Side-chain changes in a minibinder against MAD2A

An arginine stands on a loop beside a largely hydrophobic stretch of helices and strands in MAD2A, a mitotic spindle assembly checkpoint protein, here from Collembola. This site was the target of an 88-residue minibinder. All structures and binding effects described here were computed, and none was measured.

Target sequence: MNRSLANRSMSQAQQVKAITLQGSAQMVMEFFKYAVNSILYQRGVYAPETFERTQQYGITLFVTKDKDILQYFDNILPHLEGWLSRGELRGVSLLILSAITGENLEKWDFDIQTVNPADGDTTITGRQKEYGKKELAEIQKGIRNVMRQVTATVTFLPLLDARCAFDLQISLAKKAEVADGWLDQQSLAMIDNPEQVQLRSFSTSIHRVNASVTYKADA

Starting binder: MDDDDSNELAIAYLINIMQLFTLQLRYAYVSRLRREVKARKDAGEEEDDDEDEEEIEKLEKVIKELEKQLKQNEKNLKKLEKKAKKKQ

In silico complex, binder last:
């Protein structure tokens, strides 16, 4: 190995040891992209042949090949990542609904909290700035555990009708609800006879992501 | 203050993108369903056409509602754009 490769290795090792706010936001949004893809695949919102296999987080996942869905993610995720890096994003939700009736059937919520405030006081270690010390492998293990629990949860959810669609919803910290002009506030996301399952969380040491699903019972 | 107004505009713009995509998905779904129904009719299958037509009609009603929501957000977006220009 020459000096050029050694310099990259040193720089990458330093970045891995110190998780930045931007790096944490990037990891969270990467997780969201794969989680949405996995849920759409496993719940059958799109046909299995429209997905391709990939390896991420040490597990096999499926990602869409649909150009329109890919373009949609490319259009929105960078904006969400920006808001998350500024501490302005509270969460993102995946809503599954009947394409025929518009009835809300299932909602996956990914709530995002700041674990280590900028002043360095945390509930984990208390008095020091410990954010950014969590190893990448530990973060990916946490993500992998959440992804596995998504799969386990899907096995006991009620069967969806064959004709479903999805929407994404955002929640911002400065407003407890979506922005002005959004007619589909919390009331439009209501699910009849709801039951909720809380999944595991993961943390990047800066952000904690809590996953849950609300579904229509006895569908 | 100006940060709040700028963020409000950015939020409305993102919502417009999301509503457009949602609407595109529903158009594509209805179009696919219509092609499937036509293919079955062309193949001479005499399945229940009334159920297919009812389903398509329901889908088109959902699309019209989404189109209303999009127009409302576009109107709000234009208001926010004018407000932002006035403050500059």
């Amino acid at each position: 190995m020459n000096r050029s490769l050694a310099n990259r290795s040193m720089s990458q090792a330093q970045q891995v040891k110190a998780i930045t706010l931007q790096g944490s936001a990037q990891m969270v949004m990467e997780f969201f992209k794969y989680a949405v893809n996995s849920i759409l695949y496993q719940r059958g919102v799109y046909a299995p042949e429209t997905f391709e296999r990939t390896q991420q987080y040490g597990i096999t996942l499926f990602v869409t090949k649909d150009k329109d869905i890919l373009q949609y993610f490319d259009n929105i995720l960078p904006h969400l990542e920006g808001w998350l890096s500024r501490g302005e994003l509270r969460g993102v939700s995946l809503l599954i609904l009947s394409a025929i009736t518009g009835e809300n059937l299932e909602k996956w919520d990914f709530d995002i909290q700041t674990v280590n405030p900028a002043d360095g006081d945390t509930t984990i270690t208390g008095r020091q700035k410990e954010y950014g010390k969590k190893e990448l492998a530990e973060i990916q293990k946490g993500i992998r555990n959440v992804m596995r629990q998504v799969t386990a949860t899907v096995t006991f959810l009620p069967l969806l009708d064959a004709r479903c669609a999805f929407d994404l919803q955002i929640s911002l910290a400065k407003k407890a609800e979506v922005a002005d002009g959004w007619l589909d506030q919390q009331s439009l996301a209501m699910i009849d006879n709801p039951e909720q399952v809380q999944l595991r969380s993961f943390s990047t040491s800066i952000h904690r992501v809590n996953a849950s699903v609300t579904y229509k019972a006895d569908a | 203050m100006d940060d709040d107004d700028s963020n409000e505009l950015a939020i409305a713009y993102l919502i417009n993108i999301m509503q457009l995509f949602t609407l595109q998905l529903r158009y594509a779904y209805v179009s696919r369903l219509r092609r499937e129904v036509k293919a079955r009719k062309d193949a001479g299958e005499e399945e229940d056409d009334d159920e297919d037509e009812e389903e398509i009609e329901k889908l088109e009603k959902v699309i019209k509602e989404l189109e209303k929501q999009l127009k409302q957000n576009e109107k709000n977006l234009k208001k926010l754009e004018k407000k932002a220009k006035k403050k500059q």

In the starting model, the binder's first helix ran from target W83, past Y72 and F166, to that arginine, R163. Its second helix met target I100 and R163. Each trial made one change to the baseline, the best design so far, and a change was carried forward only if it proved superior.

Trial 1, L59->M in the second helix, was inferior by the score. The leucine had packed against target I100, whereas the methionine variant could not be docked with confidence. A branched, less flexible side chain may suit this loop better.

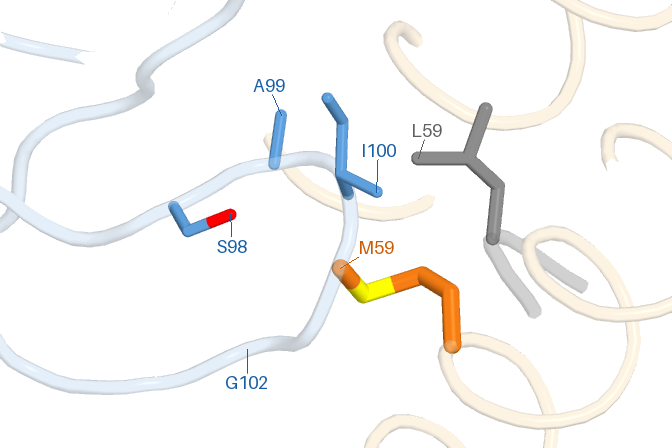
Binder L59->M near target A99 and I100, with the old side chain gray, the new one orange and target residues blue. In every panel, a dashed line is a polar contact in that particular model; only those that persist from model to model count as bonds in the text.

Trial 2 changed the adjacent residue, K58->R, and predicted affinity decreased. Lysine had rested on target I100, and arginine left the binding mode uncertain. Its broad, charged tip is plausibly a poor partner for isoleucine.

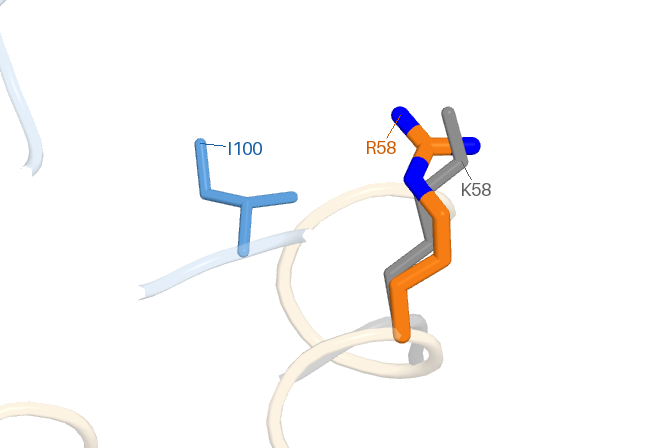
Binder K58->R, overlaid on the baseline pose, beside target I100.

In trial 3, Q72->E in the second helix left the score about level. Neither side chain touched the target consistently, which may explain why the charge was tolerated. Binder Y13 gained contact with target H79, to no evident benefit.

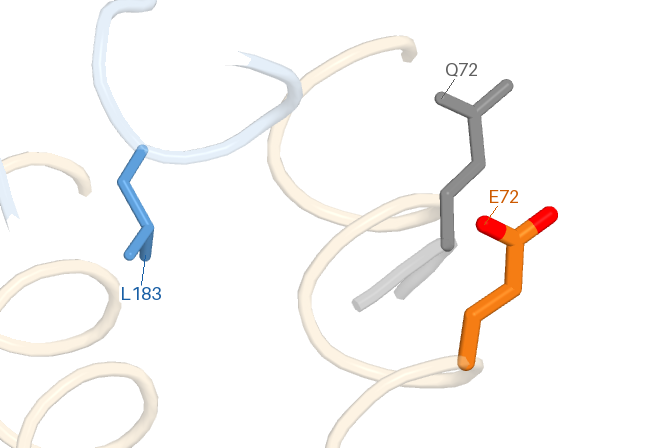
Binder Q72->E with target L183.

Trial 4, R26->E in the first helix, was computed to be unfavorable. The arginine had only grazed target L97, A99, A165 and D167, yet the variant had no reliable placement. Repulsion between glutamate and target D167 is a possible cause.

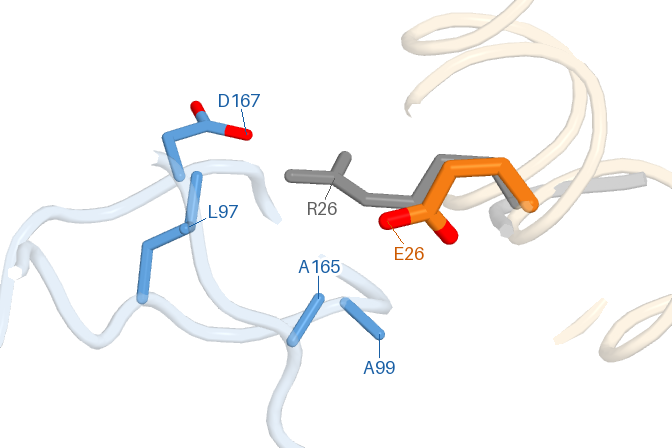
Binder R26->E, overlaid on the baseline pose, near target A165 and D167.

With E55->D in the second helix, trial 5 increased predicted affinity greatly. Glutamate had packed on target I100 and R163 and formed a salt bridge with the latter. Aspartate, one carbon shorter, kept the bridge and the I100 contact, and the binder shifted. Binder I17, F21 and L25 gained target H79, N75 and Y72, respectively, while binder N7, L14 and F21 lost contacts with target W83, I76 and F166. The shorter acid may have let the whole binder seat better. This design became the baseline.

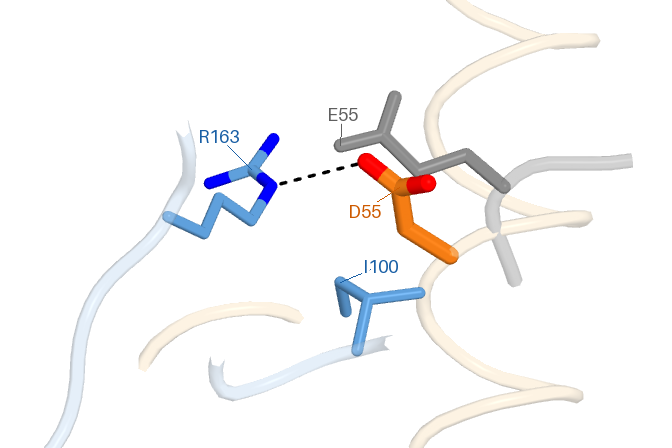
Binder E55->D with target I100 and R163.

Trial 6, L80->F in the second helix, was computed to be roughly neutral. Both side chains leaned on target V178, so the larger ring apparently added little.

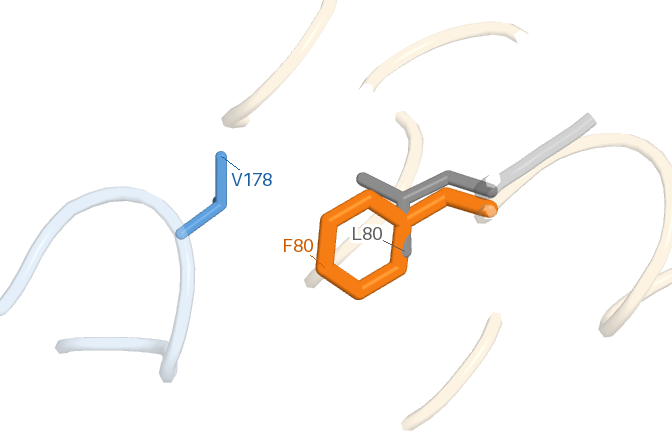
Binder L80->F beside target V178.

Predicted affinity fell with N7->V in trial 7. Near the start of the first helix, asparagine had brushed target E88, while valine found no lasting partner. Far away, binder R32 lost its packing on target Y46. These small differences do not clearly explain the result.

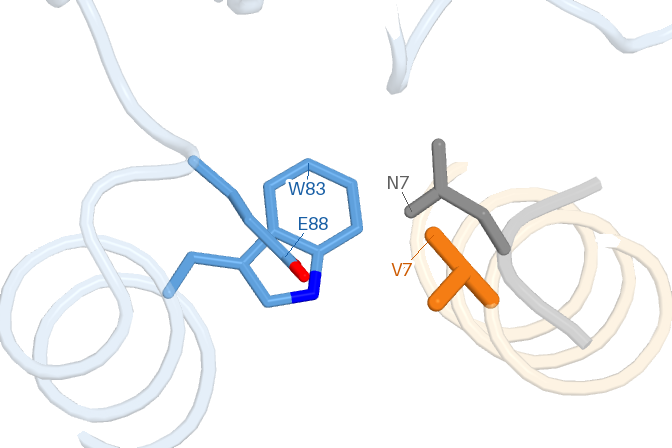
Binder N7->V near target W83 and E88.

In trial 8, L25->R in the first helix scored about the same as the baseline. Leucine had nestled among target D68, I69, Y72 and F166. Arginine kept I69 and formed a salt bridge with target D66 as the binder moved. Binder N7 and L14 gained contacts while I17 and M18 lost some, and the exchanges may have canceled out.

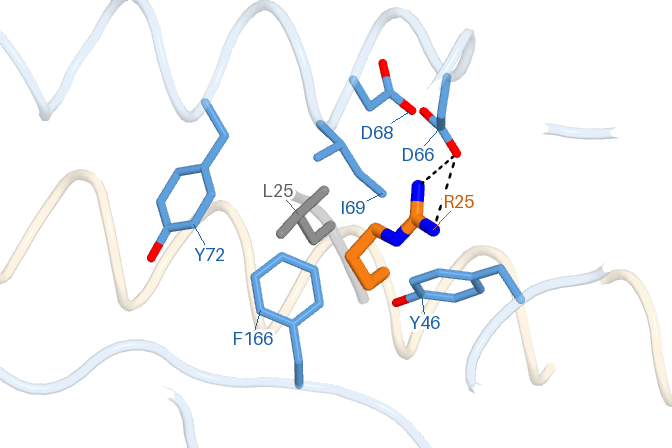
Binder L25->R among target D66, D68, I69, Y72 and F166.

Trial 9, M18->Q, also in the first helix, made no appreciable difference to predicted affinity. Methionine had packed on target I76, L168 and I170. Glutamine kept only I170 but hydrogen-bonded to its backbone. That bond perhaps offset the lost packing, which extended to binder I11, I15 and I17.

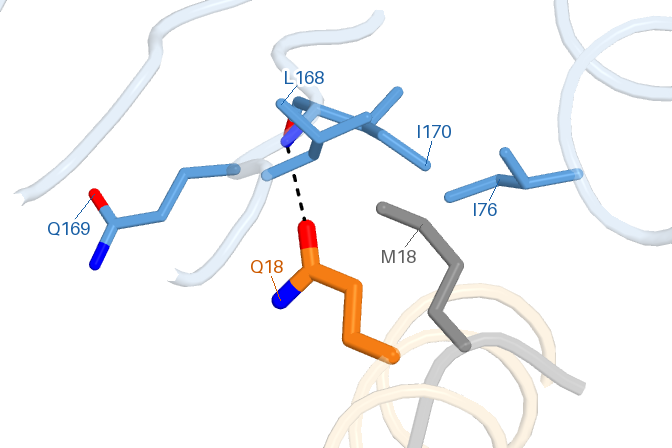
Binder M18->Q with target I76, L168 and I170.

R32->P, in trial 10, was far inferior by the score. The arginine had lain against target Y46 and paired with target D66, and no dependable complex emerged with proline. Lacking a backbone amide hydrogen, proline probably disrupted the first helix as well as removing those contacts.

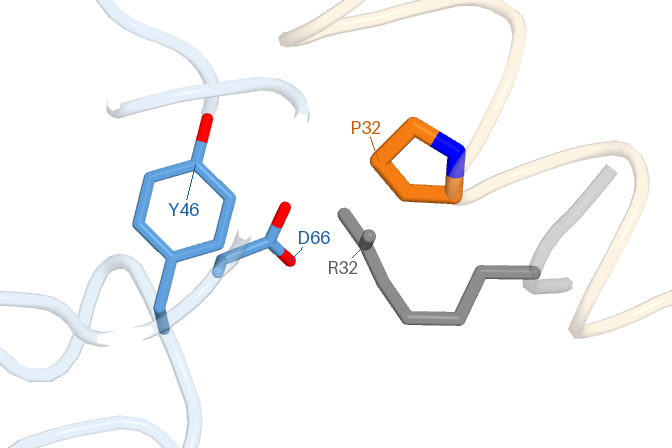
Binder R32->P near target Y46 and D66.

Trial 11, L59->E, was computed to be strongly unfavorable. Leucine had covered target A99 and I100, and the glutamate variant had no trustworthy pose. A charge against nonpolar residues would be costly, and the earlier methionine result suggests that shape mattered too.

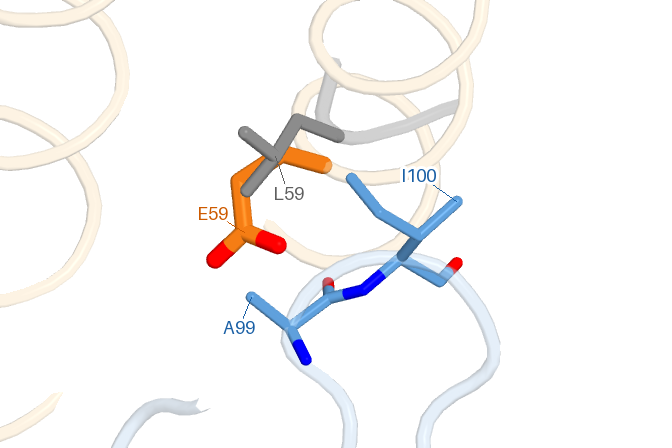
Binder L59->E, overlaid on the baseline pose, beside target A99 and I100.

In trial 12, L25->N lowered predicted affinity. Asparagine traded leucine's packing around target I69, Y72 and F166 for a hydrogen bond to target Y46. Binder R32 also lost its bridge to target D66, and binder L33 lost target R163. Unlike arginine, asparagine may have been too short to retain packing or make up for it.

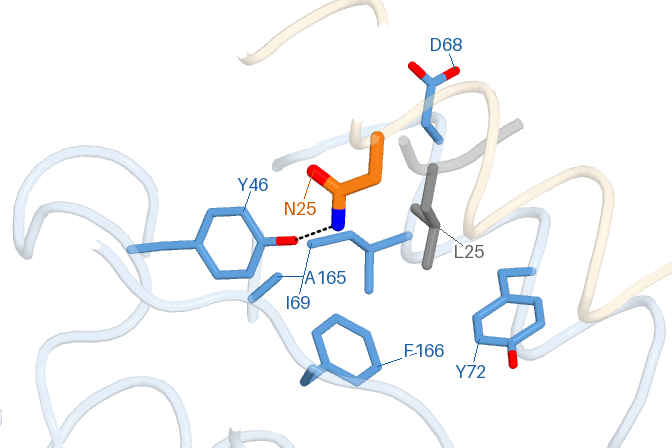
Binder L25->N among target Y46, I69, Y72 and F166.

The score hardly moved in trial 13, with D52->A in the second helix. Alanine gave up a salt bridge to target R163 and made no stable contact. The bridge seemed dispensable, perhaps because binder D55 already paired with that arginine.

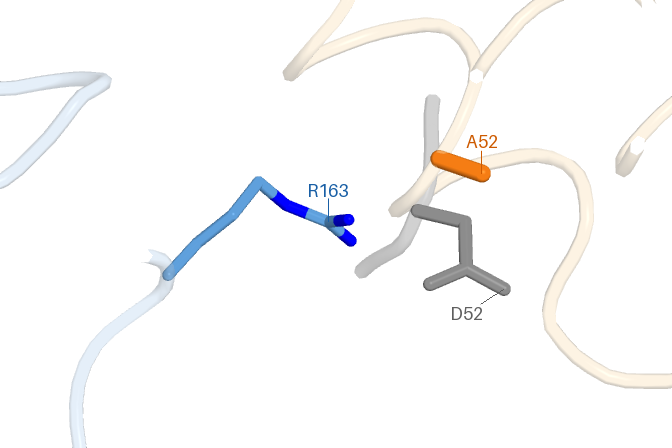
Binder D52->A near target R163.

Trial 14, L33->A in the first helix, brought a large decrease in predicted affinity. Leucine had packed against target R163, which alanine did not reach. The binder shifted, gaining contacts around target Y72, I76 and H79 but losing others, including binder M18 on target I76 and binder F21 on target N75. Leucine's bulk may have helped set the helix's position.

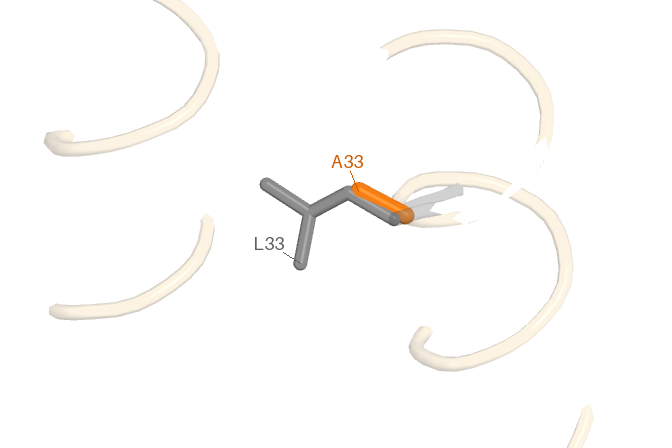
Binder L33->A, with the old binder overlaid on the new pose and no target residue near enough to draw.

For A28->H in the first helix, trial 15 computed a strongly unfavorable effect. Alanine had sat against target D68, but histidine held no contact. Binder R26 lost its hydrogen bond to the target F166 backbone, binder R32 its bridge to target D66, and binder K58 its packing on target I100. The ring was probably too bulky for so close an approach.

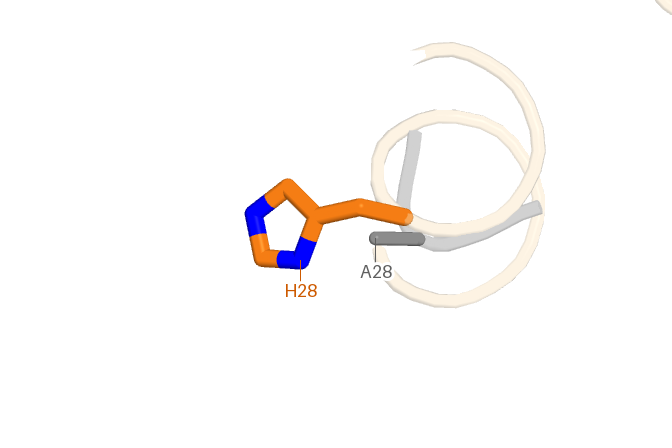
Binder A28->H, with the old binder overlaid on the new pose and no target residue in range.

Trial 16, D55->H, proved much inferior by the score. Aspartate had touched target I100 and paired with target R163, while histidine yielded no convincing arrangement. Together with the glutamate comparison, this suggests a need for both negative charge and short reach.

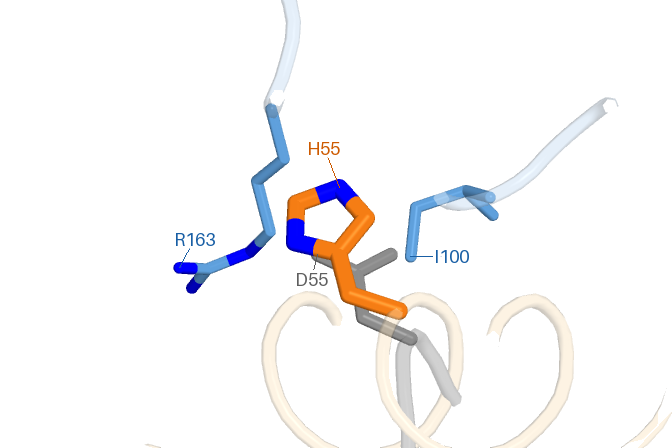
Binder D55->H, overlaid on the baseline pose, with target I100 and R163.

Predicted affinity dropped sharply with R26->Y in trial 17. In this baseline, the arginine hydrogen-bonded to the backbone of target F166 and formed a salt bridge with target D167. The tyrosine variant's position could not be resolved. Like glutamate, tyrosine lacks the positive charge that seemed to suit this spot.

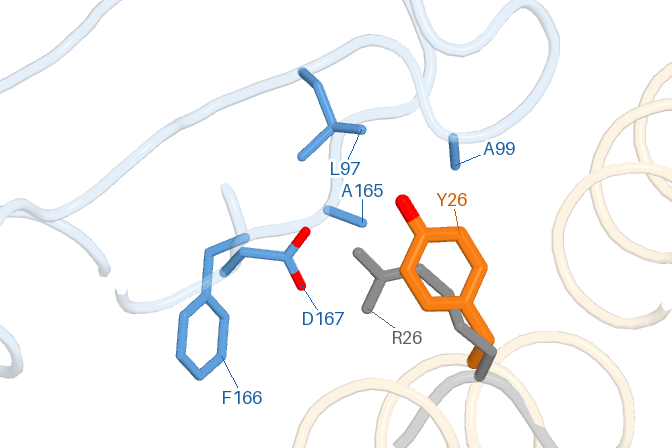
Binder R26->Y, overlaid on the baseline pose, near target F166 and D167.

Trial 18, K58->M, was computed to be favorable. Methionine packed on target I100 as lysine had, but without a charge. Since arginine had been inferior here, a nonpolar side chain appeared to suit I100 best. The gain came despite binder T22 losing its hydrogen bond to target D167 and binder R32 its bridge to target D66. The change was kept.

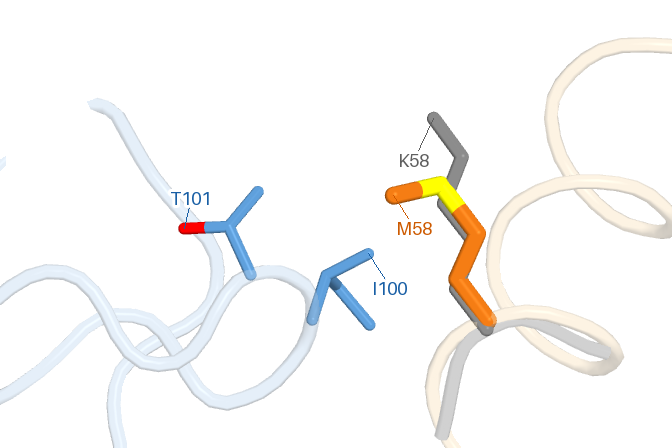
Binder K58->M beside target I100 and T101.

The best design overall carried E55->D and K58->M. It was far superior to the start by the score, and its interface was predicted with confidence.

Final binder: MDDDDSNELAIAYLINIMQLFTLQLRYAYVSRLRREVKARKDAGEEEDDDEDEEDIEMLEKVIKELEKQLKQNEKNLKKLEKKAKKKQ

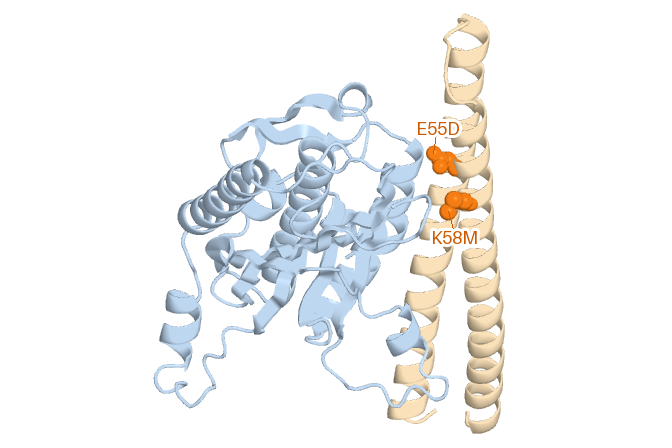
The final complex, with the target pale blue, the binder pale orange and the changed side chains as orange spheres.

The predictions favored a mostly hydrophobic first helix, with binder I11, L14, M18, F21 and L25 spanning the target from W83 through I170 and I76 to Y72 and F166. Of these, only positions 18 and 25 were varied. They tolerated glutamine and arginine, respectively, where new polar bonds formed, but asparagine at 25 was unfavorable. The same helix did best with a small alanine at 28 against target D68, arginine at 26 for target D167 and the F166 backbone, and leucine at 33 against target R163.

On the second helix, the predictions favored a short acid at 55 for target R163, methionine at 58 on target I100, and leucine at 59 by target A99. The acid at 52 was optional. They argued against charge at 58 or 59, bulk at 28, trimming 33 to alanine, proline at 32, valine at 7, and giving up the charges at 26 and 55.